The target is a putative ArsR family transcriptional regulator from bacteria.

Target sequence: MTATTDPSAAPECVHPEAVERVVRNAPAPAEVATVAALFKLLGDPTRARLLYALLEAGELCVCDLAAATGTSETTVSQALRLLRGADVVDGRREGRNVFYRLADSHVRMLLEVSRTHVSHPTGLEPR

Starting binder sequence: SSRRGAMRLLRAAFLILLHGVIRDPARRAELNRQMDAMWDELYGDDDSEETRRLREEMRAFQRQ

This is the structural model for those sequences.
């Protein structure tokens, strides 16, 4: 008990300055929940392939996305509905077609960073 | 290794997405500092035109 700390503080810590910094800078629970939901949305391989196709091409309709990713049109349509509902993509009508594009600047930036990083590997990709 | 590269990308992704959610100026300043450190981890020695252009986009993004 001789090393009693502030009752509002955590028990004895190994790195108290780091703990304090984390607590001071912690995102609010709602902010973390939003980020976590975006990670779950982006963490599907099919949805990820669609997003990279849109990043590369700018805009694509469902049939072109299906062809580009080797994914059925039904699966592409379902993925686009989820992504549109989260404001990650947006659709633009042109005649009888809807062309989808990336709509979220944060998701676009994440995709660009990850694409650039993979294309500048420090030692890989034999094939 | 490719596993460490993937972990750096995951951390980068978290910071980028969190930047879209946090609005407090002091907290955003700390995020921008962390994003600058992330940049150095991912691209520190890369001086290609593509990487320079992406850095300019990142800077503009950080000001949003």
């Amino acid at each position: 008990m001789t090393a009693t700390t502030d009752p509002s503080a955590a028990p004895e810590c190994v790195h108290p300055e780091a703990v304090e910094r984390v607590v001071r800078n912690a995102p609010a629970p709602a902010e973390v929940a939003t980020v976590a939901a975006l990670f779950k949305l982006l963490g599907d391989p099919t949805r990820a392939r669609l997003l990279y196709a849109l990043l590369e091409a700018g805009e694509l309709c469902v049939c072109d996305l299906a062809a580009a990713t080797g994914t059925s049109e039904t699966t592409v349509s379902q993925a686009l509905r989820l992504l549109r509902g989260a404001d990650v993509v947006d659709g633009r009508r042109e005649g009888r077609n809807v062309f989808y594009r990336l709509a979220d600047s944060h998701v676009r930036m994440l995709l660009e960073v990850s694409r650039t990083h993979v294309s500048h590997p420090t030692g890989l990709e034999p094939r | 290794s490719s596993r460490r590269g993937a972990m750096r990308l995951l951390r980068a992704a978290f910071l980028i997405l969190l930047h879209g959610v946090i609005r407090d100026p002091a907290r955003r300043a700390e995020l921008n500092r962390q994003m600058d450190a992330m940049w150095d981890e991912l691209y520190g020695d890369d001086d290609s035109e593509e990487t320079r252009r992406l850095r300019e986009e990142m800077r503009a993004f950080q000001r949003q």

All structures and outcomes here were computed, with changes in binding judged by how a prediction model scored the interface rather than by experiment.

## Trial 1: E57V

The mutation E57V, in the binder's third helix, made no appreciable difference to the score. The model could not place the starting design on the target with confidence, and the same was true of the valine variant. Trading a negative charge for a small hydrophobic side chain was evidently not enough to define an interface, so the starting design remained the baseline.

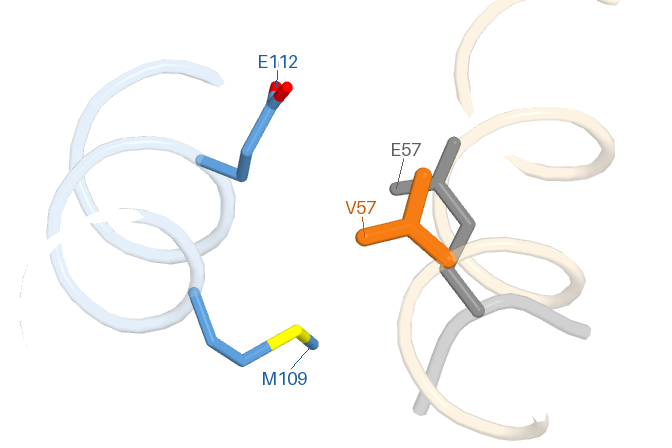
E57V is shown near target M109 and E112, with the old side chain in gray, the new one in orange and target residues in blue. These views use one predicted model apiece and draw its polar contacts as dashes; the text follows the consensus of the predictions, so the two can differ.

## Trial 2: E57K

Reversing the charge at the same position with E57K brought a predicted gain. The binder now settled into a defined pose, in which K57 formed a salt bridge with target E112. Glutamate would be expected to repel that residue and valine could not pair with it, so the positive charge was the likely benefit. E57K entered the baseline.

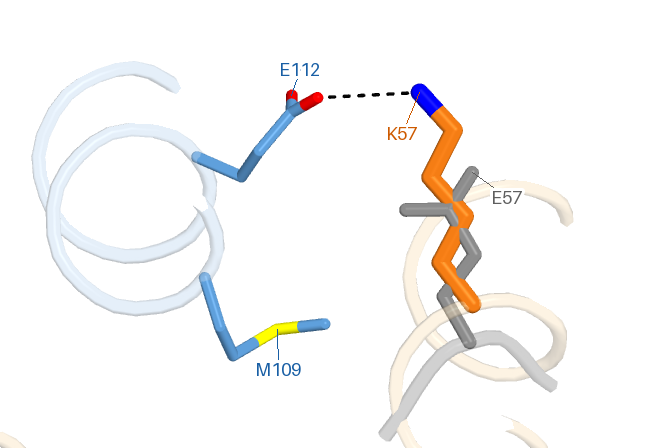
E57K is shown with target M109 and E112.

## Trial 3: L9S

L9S, in the binder's first helix, was inferior by the score. L9 had rested against target V113, S114 and H117, but with serine in its place the model no longer found a reliable pose. Serine is short and polar, and probably left uncovered the surface that leucine had buried. The baseline kept L9.

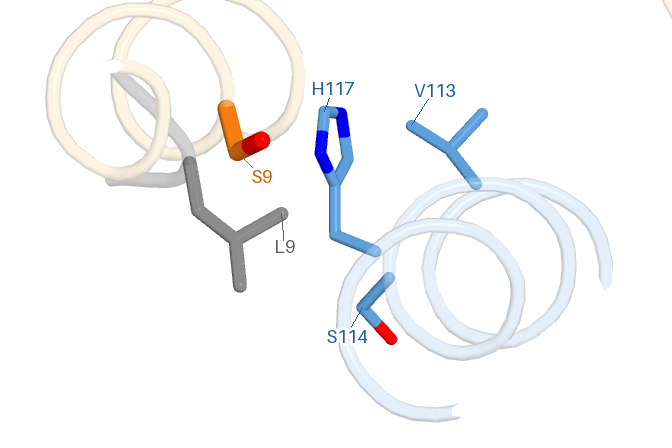
L9S is shown with target V113, S114 and H117.

## Trial 4: G20L

A predicted loss followed G20L, further along the first helix. The backbone of binder G20 had made a hydrogen bond to target H106, whereas the leucine variant could not be docked with confidence. Having no side chain, glycine lets a helix approach its partner closely, and leucine may have been too bulky for that approach. The mutation was dropped.

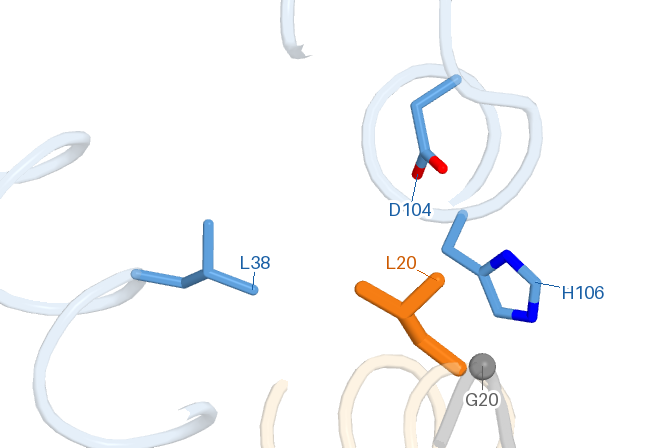
G20L is shown with target L38, D104 and H106.

## Trial 5: Y43F

Y43F, in the binder's second helix, was superior by the score. Y43 had packed against target V113, T116 and H117 and hydrogen-bonded to the backbone of V113. Phenylalanine lacks the hydroxyl for that bond, but it preserved the packing. Elsewhere, binder E50 gained a hydrogen bond to target T116. Hydrogen bonds from the binder's G5 backbone to target H117 and from binder D46 to target H120 disappeared, as did the contact between binder L17 and target L110.

These exchanges offered no simple explanation, although the hydroxyl may have cost more to bury than its bond repaid. Y43F joined E57K in the baseline.

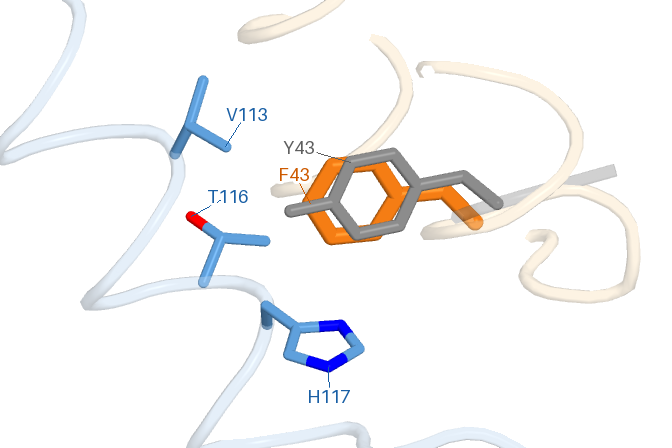
Y43F is shown with target V113, T116 and H117.

## Trial 6: R27M

The mutation R27M, also in the second helix, caused a large predicted loss. Binder R27 had formed a salt bridge with target E31, and without it the position of the whole binder became uncertain. Methionine is long and flexible like arginine but uncharged, which suggested that the charge pair helped to anchor this end of the interface. R27 was retained.

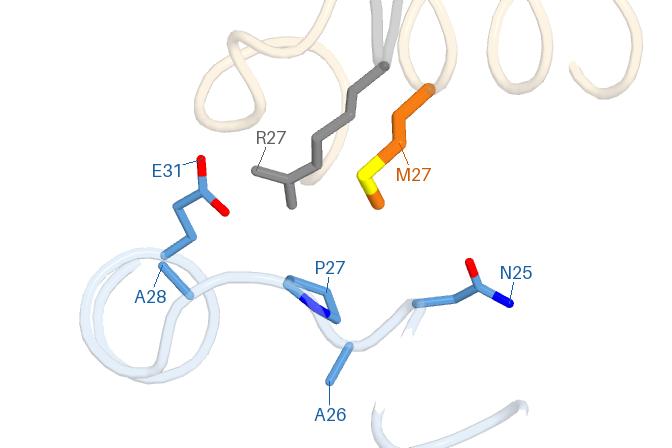
R27M is shown with target N25, A26, P27, A28 and E31.

## Trial 7: L9F, L17F and Q64N

Made together, L9F, L17F and Q64N gave a design that was inferior by the score. In the first helix, L9 had contacted target S114 and H117, while F9 contacted L110 and S114. Binder L17 had lain against target V35, L38, F39 and H106, and the larger F17 also reached L42, V107 and L110. At the binder's C-terminus, Q64 had grazed target S105, but N64 made no lasting contact.

Binder I16 also lost its packing against target V113, and binder E50 its hydrogen bond to target T116. The new rings may have displaced their neighbors, but the loss could not be assigned to any one mutation. Wider contact at one position had not made a better design, and the set was discarded.

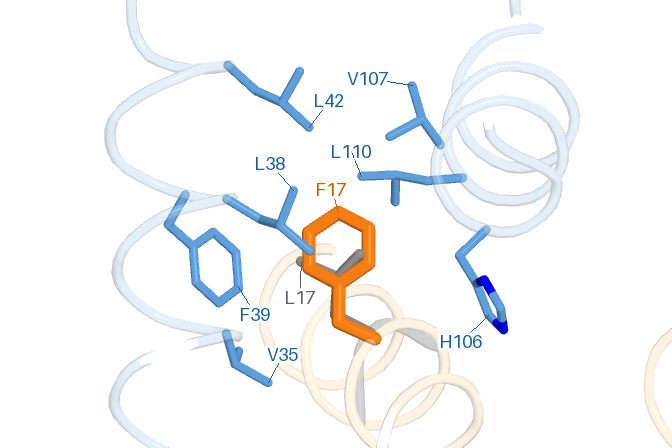
L17F is shown with target V35, L38, F39, L42, H106, V107 and L110.

## Trial 8: F43L

Replacing the second-helix phenylalanine with leucine, F43L, led to a predicted loss. F43 had covered target V113, T116 and H117, whereas L43 had no persistent contact with the target. Binder L9 picked up target V113, but binder I16 lost it, and the bond from binder E50 to target T116 broke. Hydrophobicity alone seemed insufficient here, since the site apparently needed the reach and flat face of an aromatic ring. F43 stayed in the baseline.

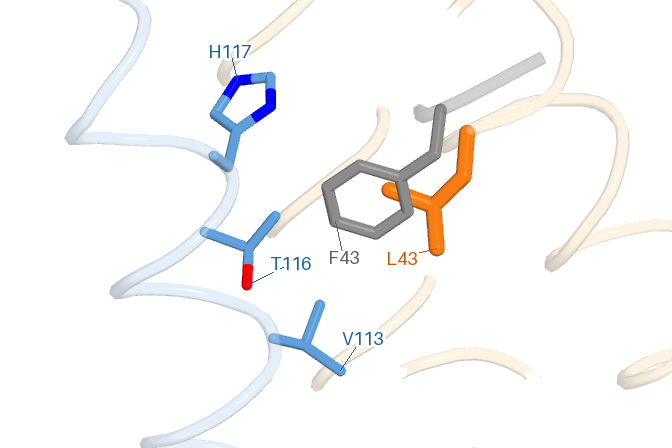
F43L is shown with target V113, T116 and H117.

## Trial 9: I16H

By the score, I16H in the first helix was inferior to the baseline. I16 had packed against target H106, M109, L110 and V113. Histidine kept all of these but V113 and added a hydrogen bond to the backbone of H106. New contacts also formed from binder L17 to target L110, from binder H19 to target H106 and from binder W39 to target V113. Against this, binder F43 lost target H117 and binder E50 lost its bond to target T116.

A polar ring was probably a poorer match than isoleucine for this largely nonpolar patch, even with the added hydrogen bond. The mutation was not kept.

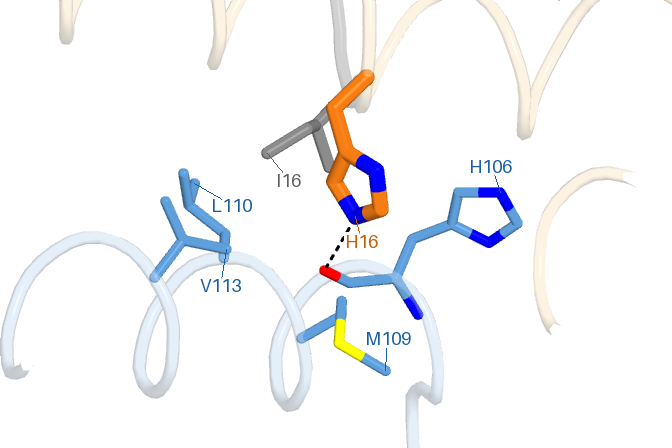
I16H is shown with target H106, M109, L110 and V113.

## Trial 10: L17N

L17N, at the next position in the helix, produced a predicted loss. Leucine had touched target V35, L38, F39 and H106, but asparagine reached only V35 and L38, and neighboring binder I16 lost contact with target V113. Although the two side chains are similar in size, the amide is costly to remove from water, and this hydrophobic pocket appeared to offer little in return. The baseline was unchanged.

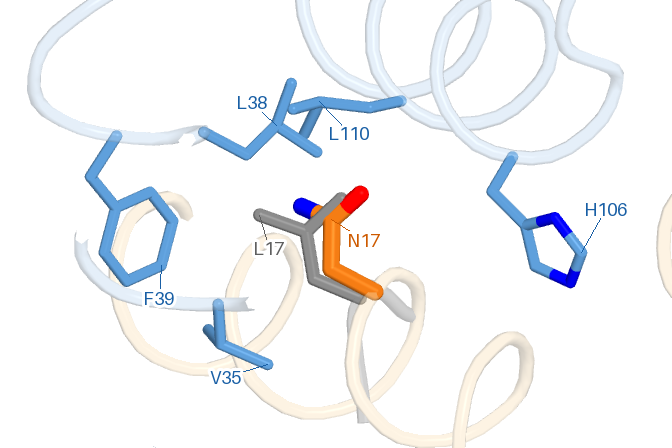
L17N is shown with target V35, L38, F39, H106 and L110.

## Trial 11: I16R

I16R was far inferior by the score. The isoleucine's packing against target H106, M109, L110 and V113 gave way to a complex that the model could not confidently define. Burying a long, charged side chain in that patch would be expected to carry a heavy penalty. Together with the milder loss for histidine, this suggested that binder position 16 needed a nonpolar residue, and I16 remained.

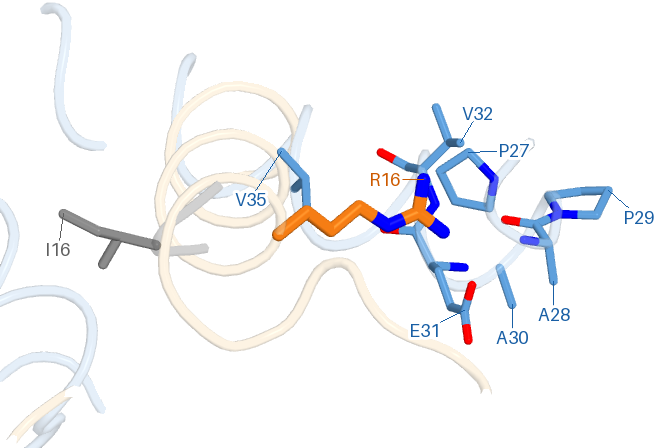
I16R is shown with the variant laid onto the earlier design's pose, along with target P27, A28, P29, A30, E31, V32 and V35.

## Trial 12: L17E

Introducing a negative charge with L17E resulted in a predicted loss. Like asparagine, glutamate held on to target V35 and L38 but gave up F39 and H106. Binder V21 also came away from target T34, and binder E50 lost its hydrogen bond to target T116. That neutral and charged polar side chains retreated in the same way pointed to a pocket preferring hydrocarbon. L17 was kept.

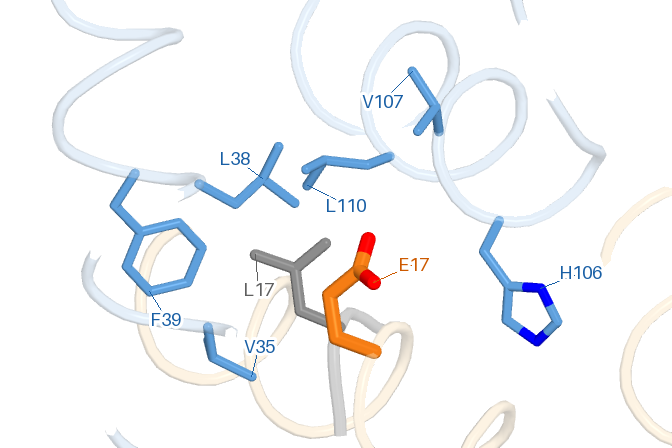
L17E is shown with target V35, L38, F39, H106, V107 and L110.

## Trial 13: F61L

F61L, near the end of the binder's third helix, delivered a large predicted gain. F61 had packed against target H106 and M109, and leucine kept both while adding S105. The first helix benefited as well: binder L17 regained target L110, and binder H19 now packed against target H106 and hydrogen-bonded to it.

The smaller side chain may have let both helices settle more closely around H106. Thus the same substitution that had been unfavorable at binder position 43 was favorable here, probably because the local shape differed. F61L was added to the baseline.

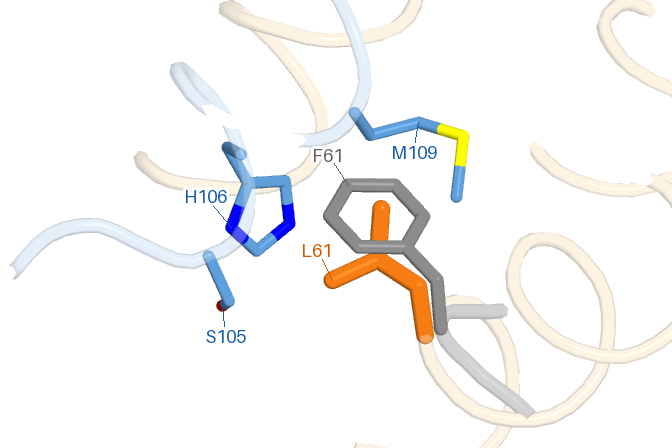
F61L is shown with target S105, H106 and M109.

## Trial 14: L42F

In the second helix, L42F proved inferior by the score. Both leucine and phenylalanine contacted target H117, so the larger residue found no new partner, while the adjacent binder F43 lost its own contact with H117. The added ring may have crowded a neighbor that was already well placed. The baseline retained L42.

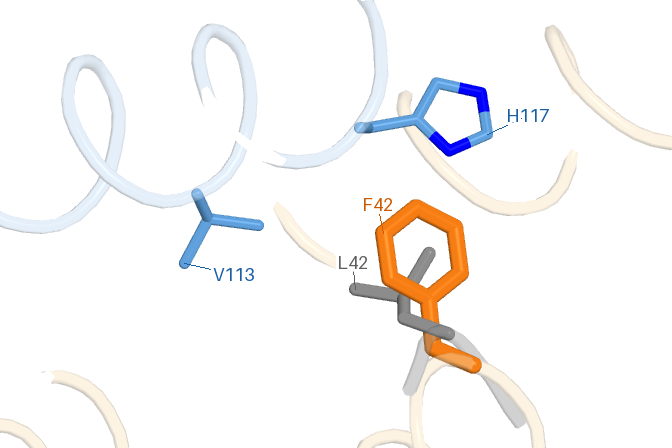
L42F is shown with target V113 and H117.

## Trial 15: H19R

The first-helix mutation H19R gave a predicted gain. Arginine did what histidine had done, packing against target H106 and hydrogen-bonding to it. The differences lay elsewhere, as the backbone of binder G5 recovered its hydrogen bond to target H117 and binder L17 reached target V107. A longer, more flexible side chain may have maintained the H106 bond while allowing the helix to seat better, though the local contacts did not establish this. H19R was carried forward.

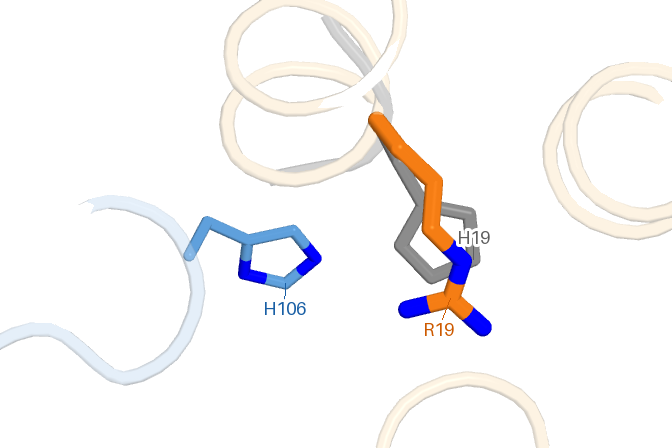
H19R is shown with target H106.

## Trial 16: F43W

With F43W, the score was essentially unchanged. Tryptophan covered the same target residues as phenylalanine, namely V113, T116 and H117. Binder E50 gained a hydrogen bond to target H120, while binder L54 lost contact with target M109. The result fitted the idea that this site favored an aromatic ring, with room for a larger one but no evident reward for it. The baseline kept F43.

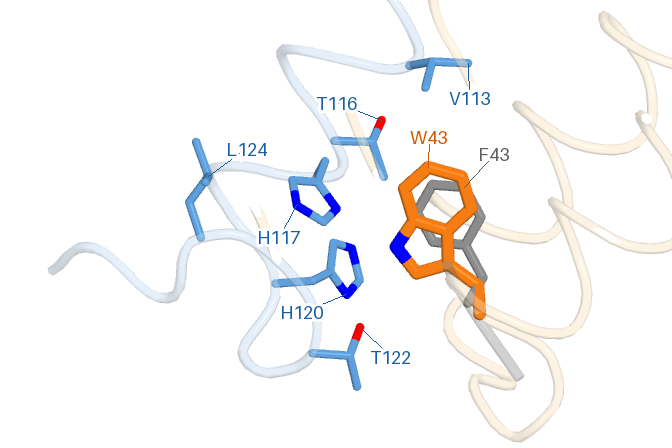
F43W is shown with target V113, T116, H117, H120, T122 and L124.

## Trial 17: A12L, A13N and T51V

The combination of A12L, A13N and T51V was superior by the score. In the first helix, A12 had made no stable contact, and L12 only brushed target V113. N13 preserved the packing of A13 against target F39 and L110 and added a hydrogen bond to S114. In the third helix, V51 touched target T116 only lightly, as T51 had.

Elsewhere, binder L9 gained target V113, and binder E50 packed against target T116 and bonded to H120. Binder I16 lost target L110 and V113, and the bond from binder G5 to target H117 disappeared. The new N13 hydrogen bond was a plausible contributor, but no mutation was tested alone, so the gain belonged to the set. All three were adopted.

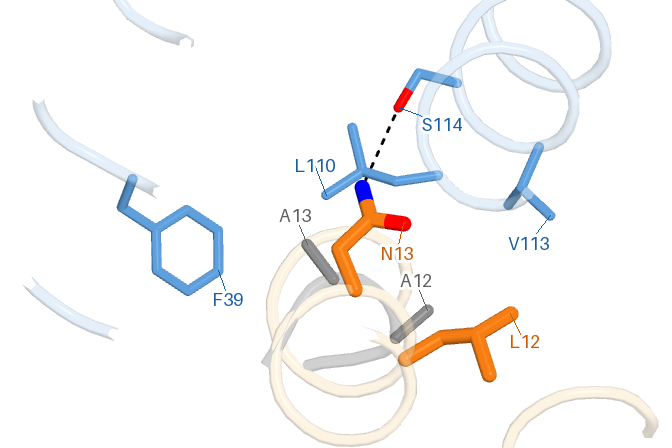
A13N and A12L are shown with target F39, L110, V113 and S114.

## What the predictions favored

The best design overall carried A12L, A13N, H19R, Y43F, T51V, E57K and F61L. It was far superior to the starting design by the score, and its interface was predicted with confidence.

Final binder sequence: SSRRGAMRLLRLNFLILLRGVIRDPARRAELNRQMDAMWDELFGDDDSEEVRRLREKMRALQRQ

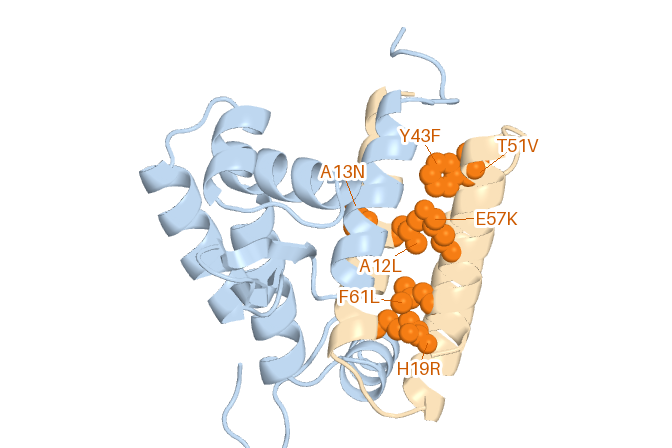
The whole final complex is shown with the target in pale blue, the binder in pale orange and the side chains that differ from the start as orange spheres.

The predictions favored a hydrophobic core built largely from the binder's first helix. L10, F14, L17 and L18 together covered the target surface around V35 and F39, with L17 also reaching L38, V107 and L110. I16 met target H106 and M109, and L9 met target V113, S114 and H117. On the other helices, the preferred residues were phenylalanine or tryptophan at binder position 43, against target V113, T116 and H117, and leucine at positions 42 and 61. Binder L54 and M58 added packing around target M109.

Polar residues were favored where they had a specific partner. Positive charges at binder positions 27 and 57 paired with target E31 and E112, while binder R19 hydrogen-bonded to target H106, N13 to target S114, and E50 to target T116 and H120.

The changes to avoid, according to the predictions, were polar or charged residues at binder positions 9, 16 and 17, loss of the charge at 27, and loss of the ring at 43. Extra bulk was also disfavored at positions 20, 42 and 61, where glycine or leucine appeared to fit the target better than a larger side chain.